# Side-chain swaps in a minibinder against an archaeal acyltransferase

An arginine on a target loop marked this site, offering a positive charge beside the hydrophobic side chains of neighbouring strands. The target was an archaeal acyltransferase, and the binder a helical protein of 71 residues. All structures and binding changes described here were computed, not measured.

Target sequence: MITRIILSPIYALKALWNSIGSFCRVRFYKYSGVAIGKKVFISPKAYIDRSKPGMIAIGNNCMITRGVTILCHSDAKQGGKMKLWGEREYGKVRIGNNVFLGVNSVVMPGVTIGDNVIIGAMSLVTKDIPANCLAYGIPAKKVKPLKEVLKK

Starting binder: GLDIFDPSLSEEERRERLLEFLKENGYTAAYAAFKPAPGMSKEDMKDFLRDLAAMTDDPKMRERLYKLADS

Folding the sequences together gives this model.
Amino acid sequence: MITRIILSPIYALKALWNSIGSFCRVRFYKYSGVAIGKKVFISPKAYIDRSKPGMIAIGNNCMITRGVTILCHSDAKQGGKMKLWGEREYGKVRIGNNVFLGVNSVVMPGVTIGDNVIIGAMSLVTKDIPANCLAYGIPAKKVKPLKEVLKK
Amino acid sequence: GLDIFDPSLSEEERRERLLEFLKENGYTAAYAAFKPAPGMSKEDMKDFLRDLAAMTDDPKMRERLYKLADS
Repeated sequence: MITRIILSPIYALKALWNSIGSFCRVRFYKYSGVAIGKKVFISPKAYIDRSKPGMIAIGNNCMITRGVTILCHSDAKQGGKMKLWGEREYGKVRIGNNVFLGVNSVVMPGVTIGDNVIIGAMSLVTKDIPANCLAYGIPAKKVKPLKEVLKK
Repeated sequence: GLDIFDPSLSEEERRERLLEFLKENGYTAAYAAFKPAPGMSKEDMKDFLRDLAAMTDDPKMRERLYKLADS
């Protein structure tokens, strides 16, 4: 009884602190030029590319979990030429509403992910993902409709 | 149930217990995202549970998630 009472207030304070942290991260990214909707969680261990403002948009009700990397630039590699490090390609990234980006997944420049999508952990998203699906793999591909994932 | 982070568990056993926990507790998106993936480190799993706790409104489940992550 006493231990439960003491631990409950401690974990309530932890939850408040972590919610404040997520709110601050979202605002930081917004000020850095990332468009972000409402009710978005960004893990402290996620990375969203801020190399160029206006290149990444994230919709509402998204969860960007730990280790997720969202890139809007790419350096082409063609050996050891210095030009590769001094030239970049940019591609806008759009992530729709109600998207879950699984742990350690990577979204490459120029990709559009539709609404209501689950991206499997450790996936590499190199091409557009249609709405309403589970997608995963390297490279990530639609595997099944979301209705089948949510079915009990 | 057995502790997900019991040091005697293999990585695959730990992954299976995490998946079972997610499925049984209604974390359908997380379950679907992890099921096809290879295992991850113990610390990555704990960090993910802390992410889930931060997004969980139910105080009892939130406390359970933090306790698991801190175990």

Each design applied swaps to the current lead, initially the starting binder. Residues belong to the binder unless identified as the target's.

## 1. Ala32Ser and Ala37Leu

Ala32 in helix 2 had rested against target Ile118, and loop residue Ala37 against target Ala121. The variant's predicted affinity decreased sharply. No reliable complex emerged, so a poor fit for serine's hydroxyl or leucine's bulk was only a possibility. Both swaps were dropped.

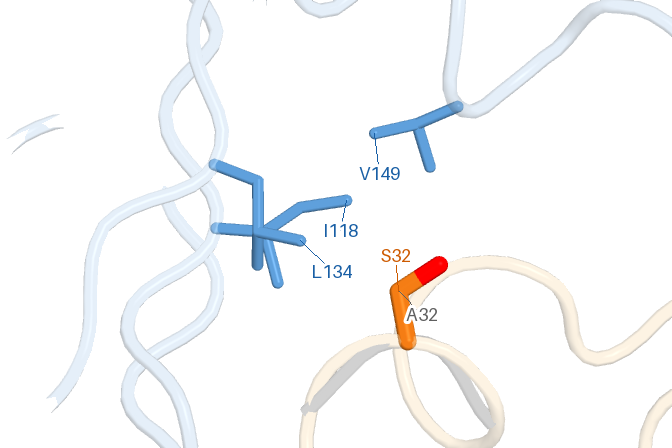
Ala32Ser, with the old side chain in gray, the new one in orange, and target Ile118, Leu134 and Val149 in blue. Throughout, dashed lines are the polar contacts of just the one model drawn; the text counts only contacts that most of the models share.

## 2. Ala33Glu and Arg62Ala

Ala33 in helix 2 had touched target Phe100 and hydrogen-bonded, backbone to backbone, with target Ala121. Arg62 in helix 4 had met target Ala15. Modelled affinity diminished greatly versus the current lead, which stayed. The binder's placement was uncertain, perhaps because a carboxylate was hard to accommodate where the backbones met.

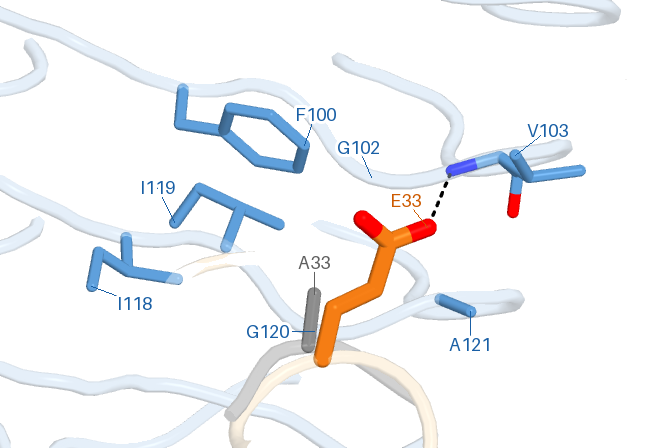
Ala33Glu among target Phe100, Ile118 and Ala121.

## 3. Ala29Leu and Asp70Asn

Ala29 in helix 2 had lain against target Phe100 and Ile118, while Asp70 in helix 4 formed a salt bridge with target Lys14. Predicted target engagement was much reduced, and the pair was discarded. Without a dependable structure, the effect of leucine's branched shape could not be separated from that of the lost charge.

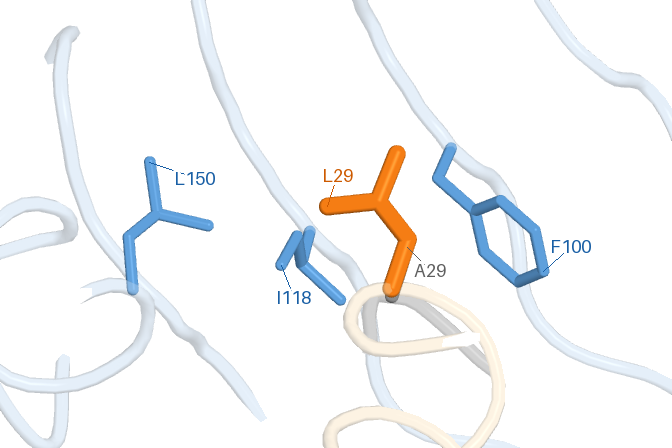
Ala29Leu beside target Phe100, Ile118 and Leu150.

## 4. Asp47Glu and Asp51Leu

In helix 3, Asp47 had formed salt bridges with target Lys45 and Arg66. Asp51 had touched target Phe41 and hydrogen-bonded to the target's Ser43 and Arg66 backbone. Computed affinity stood far below that of the current lead, which was kept. No clear binding mode was found. Glutamate preserved the charge, whereas leucine's side chain could accept no hydrogen bonds, making it the likelier cause.

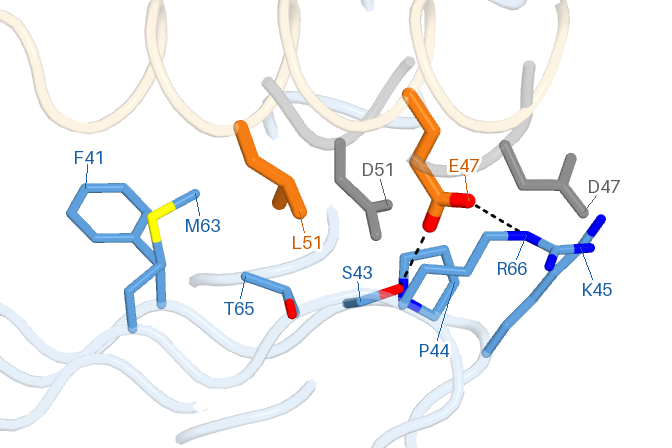
Asp51Leu and Asp47Glu with target Phe41, Ser43, Lys45 and Arg66.

## 5. Phe48Glu, Ala54Tyr, Met55Leu and Arg62Val

Along helix 3, Phe48 had covered target Thr65, Phe100 and Val103, Ala54 had met target Phe41, and Met55 had spanned target Phe41 and Met63. Arg62 had touched target Ala15. Together the swaps strongly disfavored predicted binding and were dropped. The complex was unresolved, though placing a charge on a largely nonpolar patch plausibly contributed.

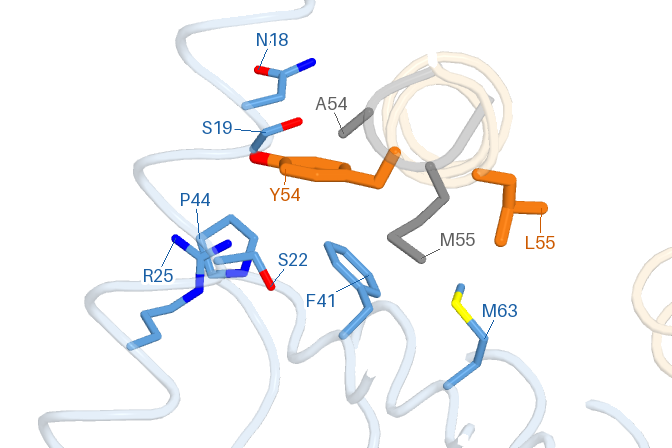
Ala54Tyr and Met55Leu near target Asn18, Phe41 and Met63.

## 6. Asp51Ser and Met55Ile

Asp51 had hydrogen-bonded to target Ser43 and Arg66, a helical turn from Met55 on target Phe41 and Met63. With these swaps, the binder was predicted to hold the target far less firmly, so neither was kept. It had no settled position. Serine may have been too short to replace aspartate, or isoleucine too rigid to replace methionine.

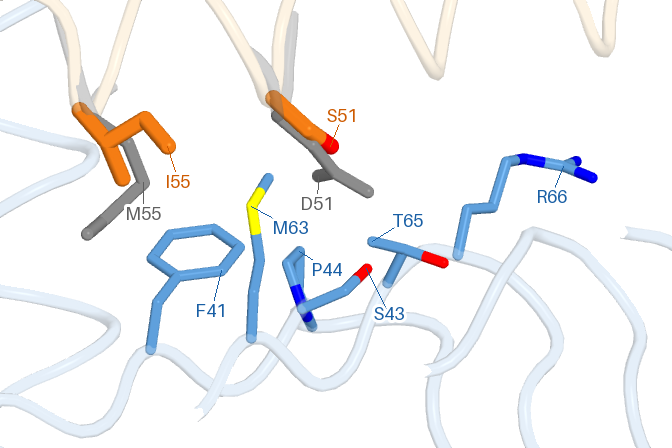
Asp51Ser and Met55Ile with target Phe41, Ser43, Met63 and Arg66.

## 7. Thr56Glu and Glu63Gln

Loop residue Thr56 had made no lasting target contact. Glu63 in helix 4 had hydrogen-bonded to target Ser8 and touched target Tyr11. The variant's predicted affinity increased, and it became the current lead. Gln63 hydrogen-bonded to the backbone of target Ile6 and Ser8 and lay against target Leu7 and Tyr11. An amide can donate as well as accept hydrogen bonds, which probably suited this loop, although Glu56 may have helped without making steady contact.

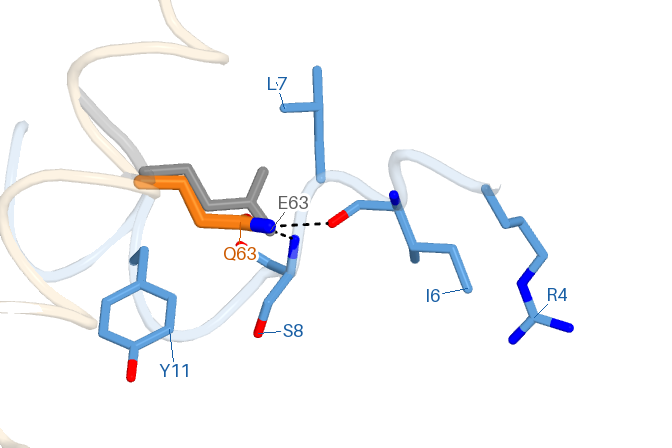
Glu63Gln beside target Ile6, Leu7, Ser8 and Tyr11.

## 8. Ala29Gly, Ala33Arg, Asp47Glu and Gln63Leu

Both alanines had touched target Phe100, Asp47 had paired with target Lys45 and Arg66, and Gln63 had bonded to the target's backbone. Expected affinity diminished steeply, leaving the current lead in place. No trustworthy complex was available, but crowding by arginine and loss of the amide were both plausible causes.

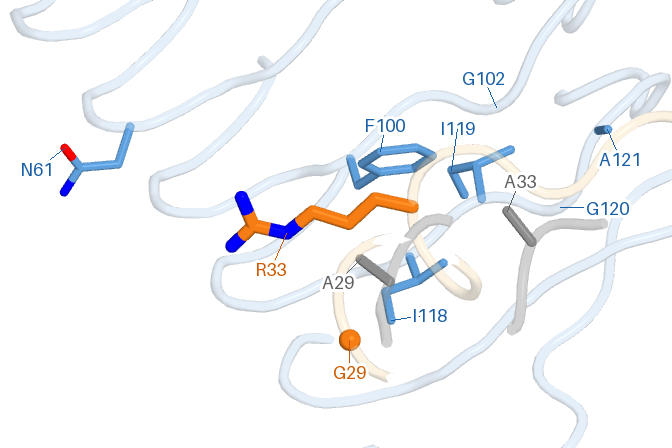
Ala33Arg and Ala29Gly, overlaid on the earlier design's pose, near target Phe100, Ile118 and Ala121.

## 9. Leu2Lys and Thr28Glu

Loop residue Leu2 had lacked a steady target partner, and Thr28 in helix 2 had grazed target Val149 and Leu150. Modelled target engagement improved, making this the current lead. Lys2 also lacked a partner and Glu28 only brushed target Leu150, while the unchanged Leu52 now met target Met63. These contacts did not clearly explain the gain.

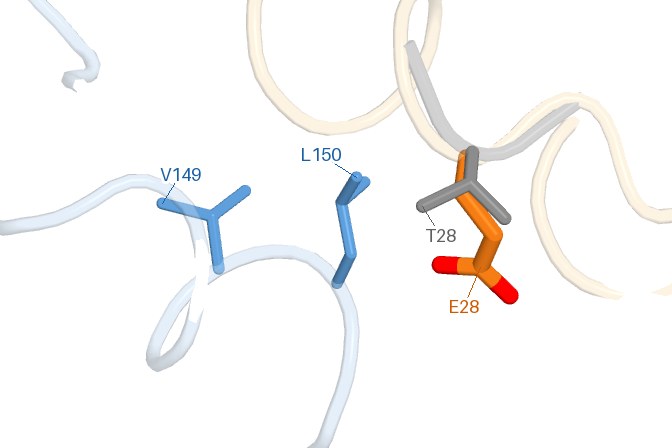
Thr28Glu beside target Val149 and Leu150.

## 10. Lys60Leu and Arg62Leu

In helix 4, Lys60 had leaned on target Ile5 and Arg62 on target Ala15. Predicted affinity stood far below that of the current lead, and both swaps were discarded. Leu60 only skimmed target Ile5, while Leu62 still met target Ala15. Such modest changes hardly explained the loss; removing the positive charges may have mattered more.

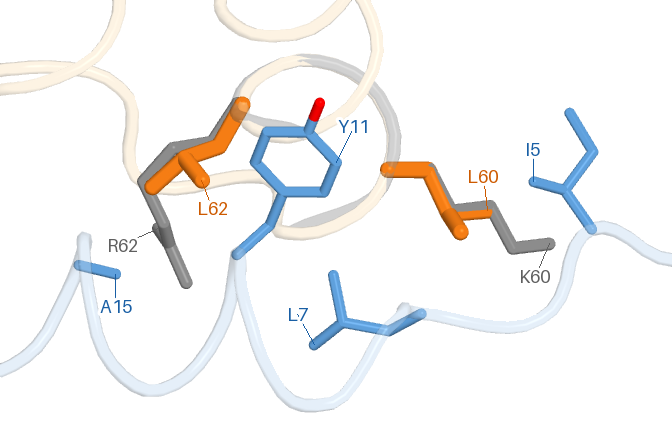
Arg62Leu and Lys60Leu with target Ile5, Leu7, Tyr11 and Ala15.

## 11. Ala29Gly and Pro36Ala

Ala29 had contacted target Phe100 and Ile118, and loop residue Pro36 had rested on target Tyr136. The pair heavily disfavored computed binding and was dropped. The binder could not be placed reliably. Both swaps removed nonpolar surface and added backbone freedom, which may have loosened helix 2 and the following loop.

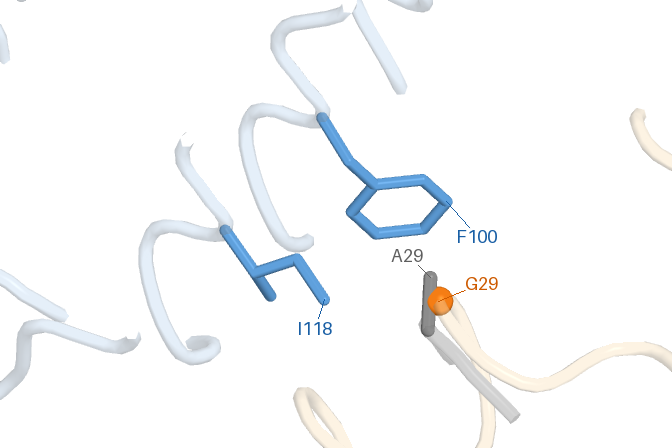
Ala29Gly beside target Phe100 and Ile118.

## 12. Glu11Gln, Phe34Ile, Asp44Thr and Met61Leu

Phe34 in helix 2 had touched target Val103 and Ala121. Asp44 in helix 3 had formed a salt bridge with target Arg66 and a hydrogen bond with target Asn104. Glu11 in helix 1 and Met61 in helix 4 had no persistent target contacts.

With these swaps, the binder was predicted to hold the target more firmly, and it became the current lead. Ile34 merely grazed target Ala121, Thr44 lay against target Arg66 without the polar bonds, and Gln11 and Leu61 gained no partners. The sparser contacts left the improvement unexplained.

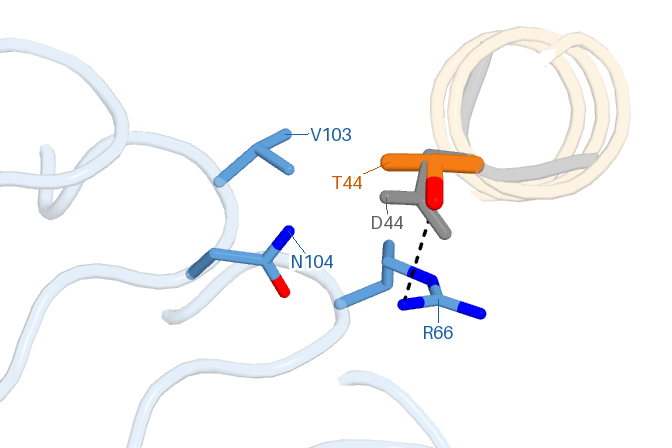
Asp44Thr with target Arg66, Val103 and Asn104.

## 13. Phe48Gln and Met55Trp

Phe48 had covered target Thr65, Phe100 and Val103, and Met55 had spanned target Phe41 and Met63. The variant's predicted affinity decreased, and it was set aside. Gln48 retained only target Val103, which Met40 and Thr44 now also touched. Trp55 kept methionine's partners and added target Lys39 and Val40. The extra contacts may have failed to repay the loss of the phenyl ring, though tryptophan's own effect was not isolated.

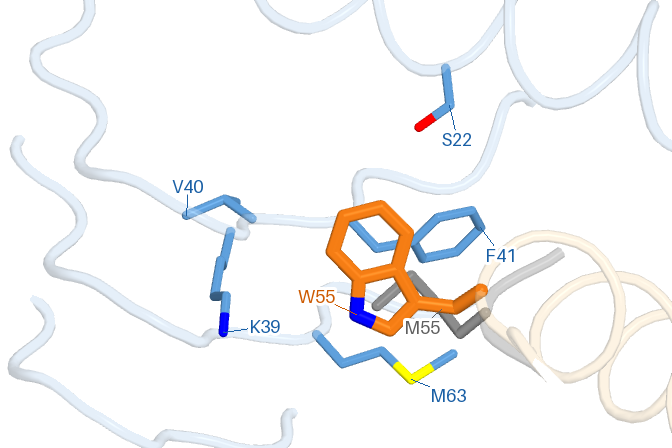
Met55Trp among target Lys39, Val40, Phe41 and Met63.

## 14. Ala33Met and Asp51Met

Ala33 had sat against target Phe100 and Ala121, and Asp51 had hydrogen-bonded to target Ser43 and Arg66. Computed target engagement was greatly reduced, so the current lead remained. No convincing arrangement emerged. Methionine was possibly too long for the first site and too nonpolar for the second.

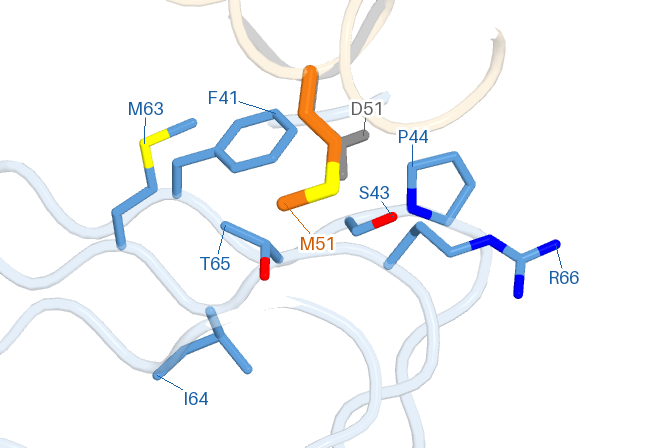
Asp51Met, overlaid on the earlier design's pose, near target Phe41, Ser43 and Arg66.

## 15. Asp51Ala and Gln63Glu

Asp51 had engaged target Phe41, Ser43 and Arg66, while Gln63 had met the target's Leu7, Tyr11 and Ser8 backbone. Modelled affinity stood far below that of the current lead, and neither swap was kept. The binding geometry was uncertain. Because Glu63 had allowed a defined interface in the starting binder, suspicion fell more on the loss of Asp51, though both could have contributed.

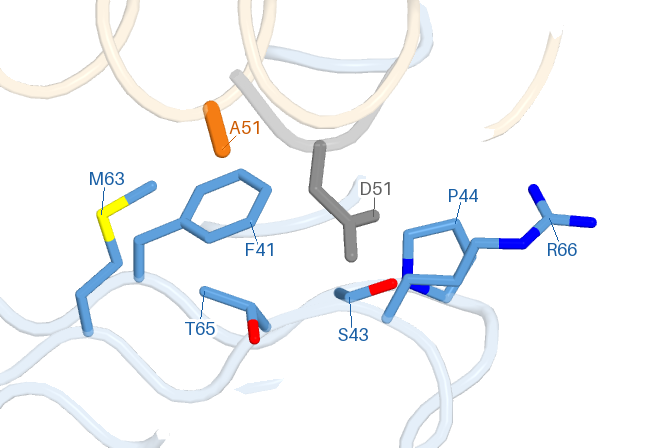
Asp51Ala with target Phe41, Ser43 and Arg66.

## 16. Ala32Thr, Ala33Leu, Pro38Lys and Glu43Asp

Ala32 had brushed target Ile118, Leu134 and Val149, and Ala33 had met target Phe100 and Ala121. Loop residue Pro38 had rested on target Met122, while Glu43 in helix 3 just reached target Lys45. The swaps strongly disfavored predicted binding and were dropped. No credible complex resulted, as in the other designs that enlarged Ala33, suggesting little room there.

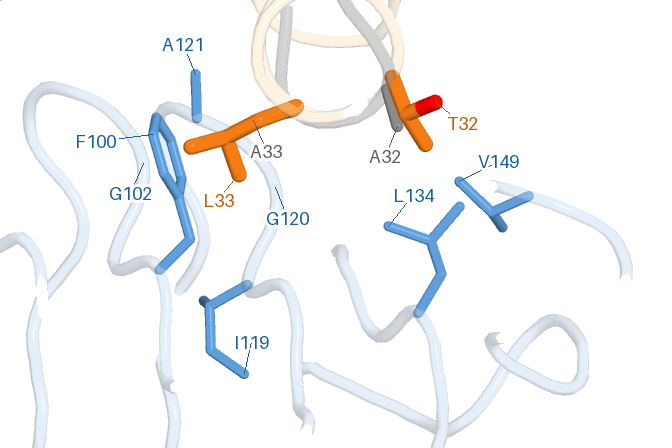
Ala33Leu and Ala32Thr, overlaid on the earlier design's pose, near target Phe100, Ala121 and Leu134.

## 17. Ala29Glu, Ala32Val, Phe48Ser and Ala54Val

Ala29 had touched target Phe100 and Ile118, with Ala32 lightly meeting target Ile118, Leu134 and Val149. Phe48 had covered target Thr65, Phe100 and Val103, and Ala54 had met target Phe41. With these swaps, the binder was expected to hold the target much less firmly, and the current lead stayed.

Glu29 kept alanine's partners, Val32 made fuller contact, and Val54 added target Asn18. However, Ser48 only grazed target Val103, Pro38 and Met40 lost target Met122, and Thr44 lost target Arg66. Removing the ring may have unsettled this region, though the other swaps could have shared the cost.

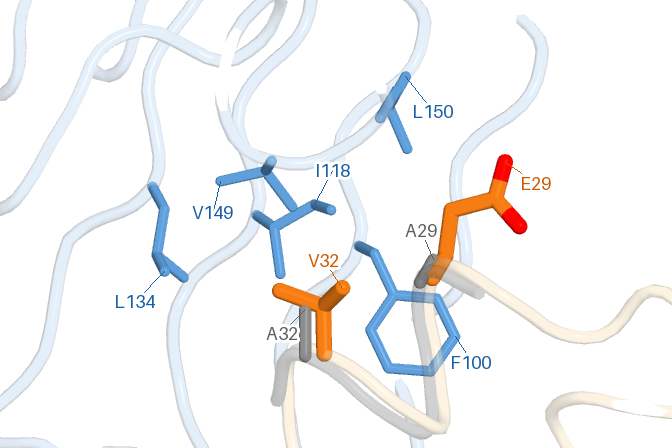
Ala29Glu and Ala32Val with target Phe100, Ile118, Leu134 and Val149.

## The resulting binder

Design 12 was the best overall, with a confidently modelled interface and far better predicted binding than the start. It carried Thr56Glu and Glu63Gln from design 7, Leu2Lys and Thr28Glu from design 9, and its own Glu11Gln, Phe34Ile, Asp44Thr and Met61Leu.

Final binder: GKDIFDPSLSQEERRERLLEFLKENGYEAAYAAIKPAPGMSKETMKDFLRDLAAMEDDPKLRQRLYKLADS

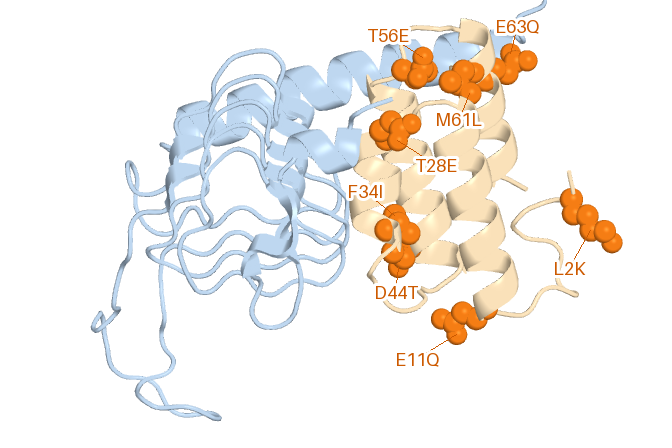
The whole final complex, with the target in pale blue, the binder in pale orange and side chains that differ from the start as orange spheres.

## What the predictions favored

Every design combined swaps, so preferences at single positions remained inferences. The predictions most consistently favored a small Ala33 where the binder met the backbone of target Ala121, an aromatic Phe48 over target Thr65, Phe100 and Val103, and Asp51 accepting hydrogen bonds from the target's Ser43 and Arg66 backbone. They also favored a neutral amide, Gln63, beside the backbone of target Ser8.

Around these, the favored designs kept nonpolar contacts from Ala29 to target Phe100 and Ile118, from Pro36 and Pro38 to target Tyr136 and Met122, and from Ala54 and Met55 to target Phe41. Asp47 complemented target Lys45 and Arg66, and Asp70 target Lys14, whereas the Asp44 salt bridge and the Phe34 ring appeared dispensable.

The predictions argued against enlarging Ala33, making Phe48 polar or replacing Asp51, and more tentatively against changing Ala29 or making Arg62 nonpolar. Added packing elsewhere did not rescue designs that gave up Phe48.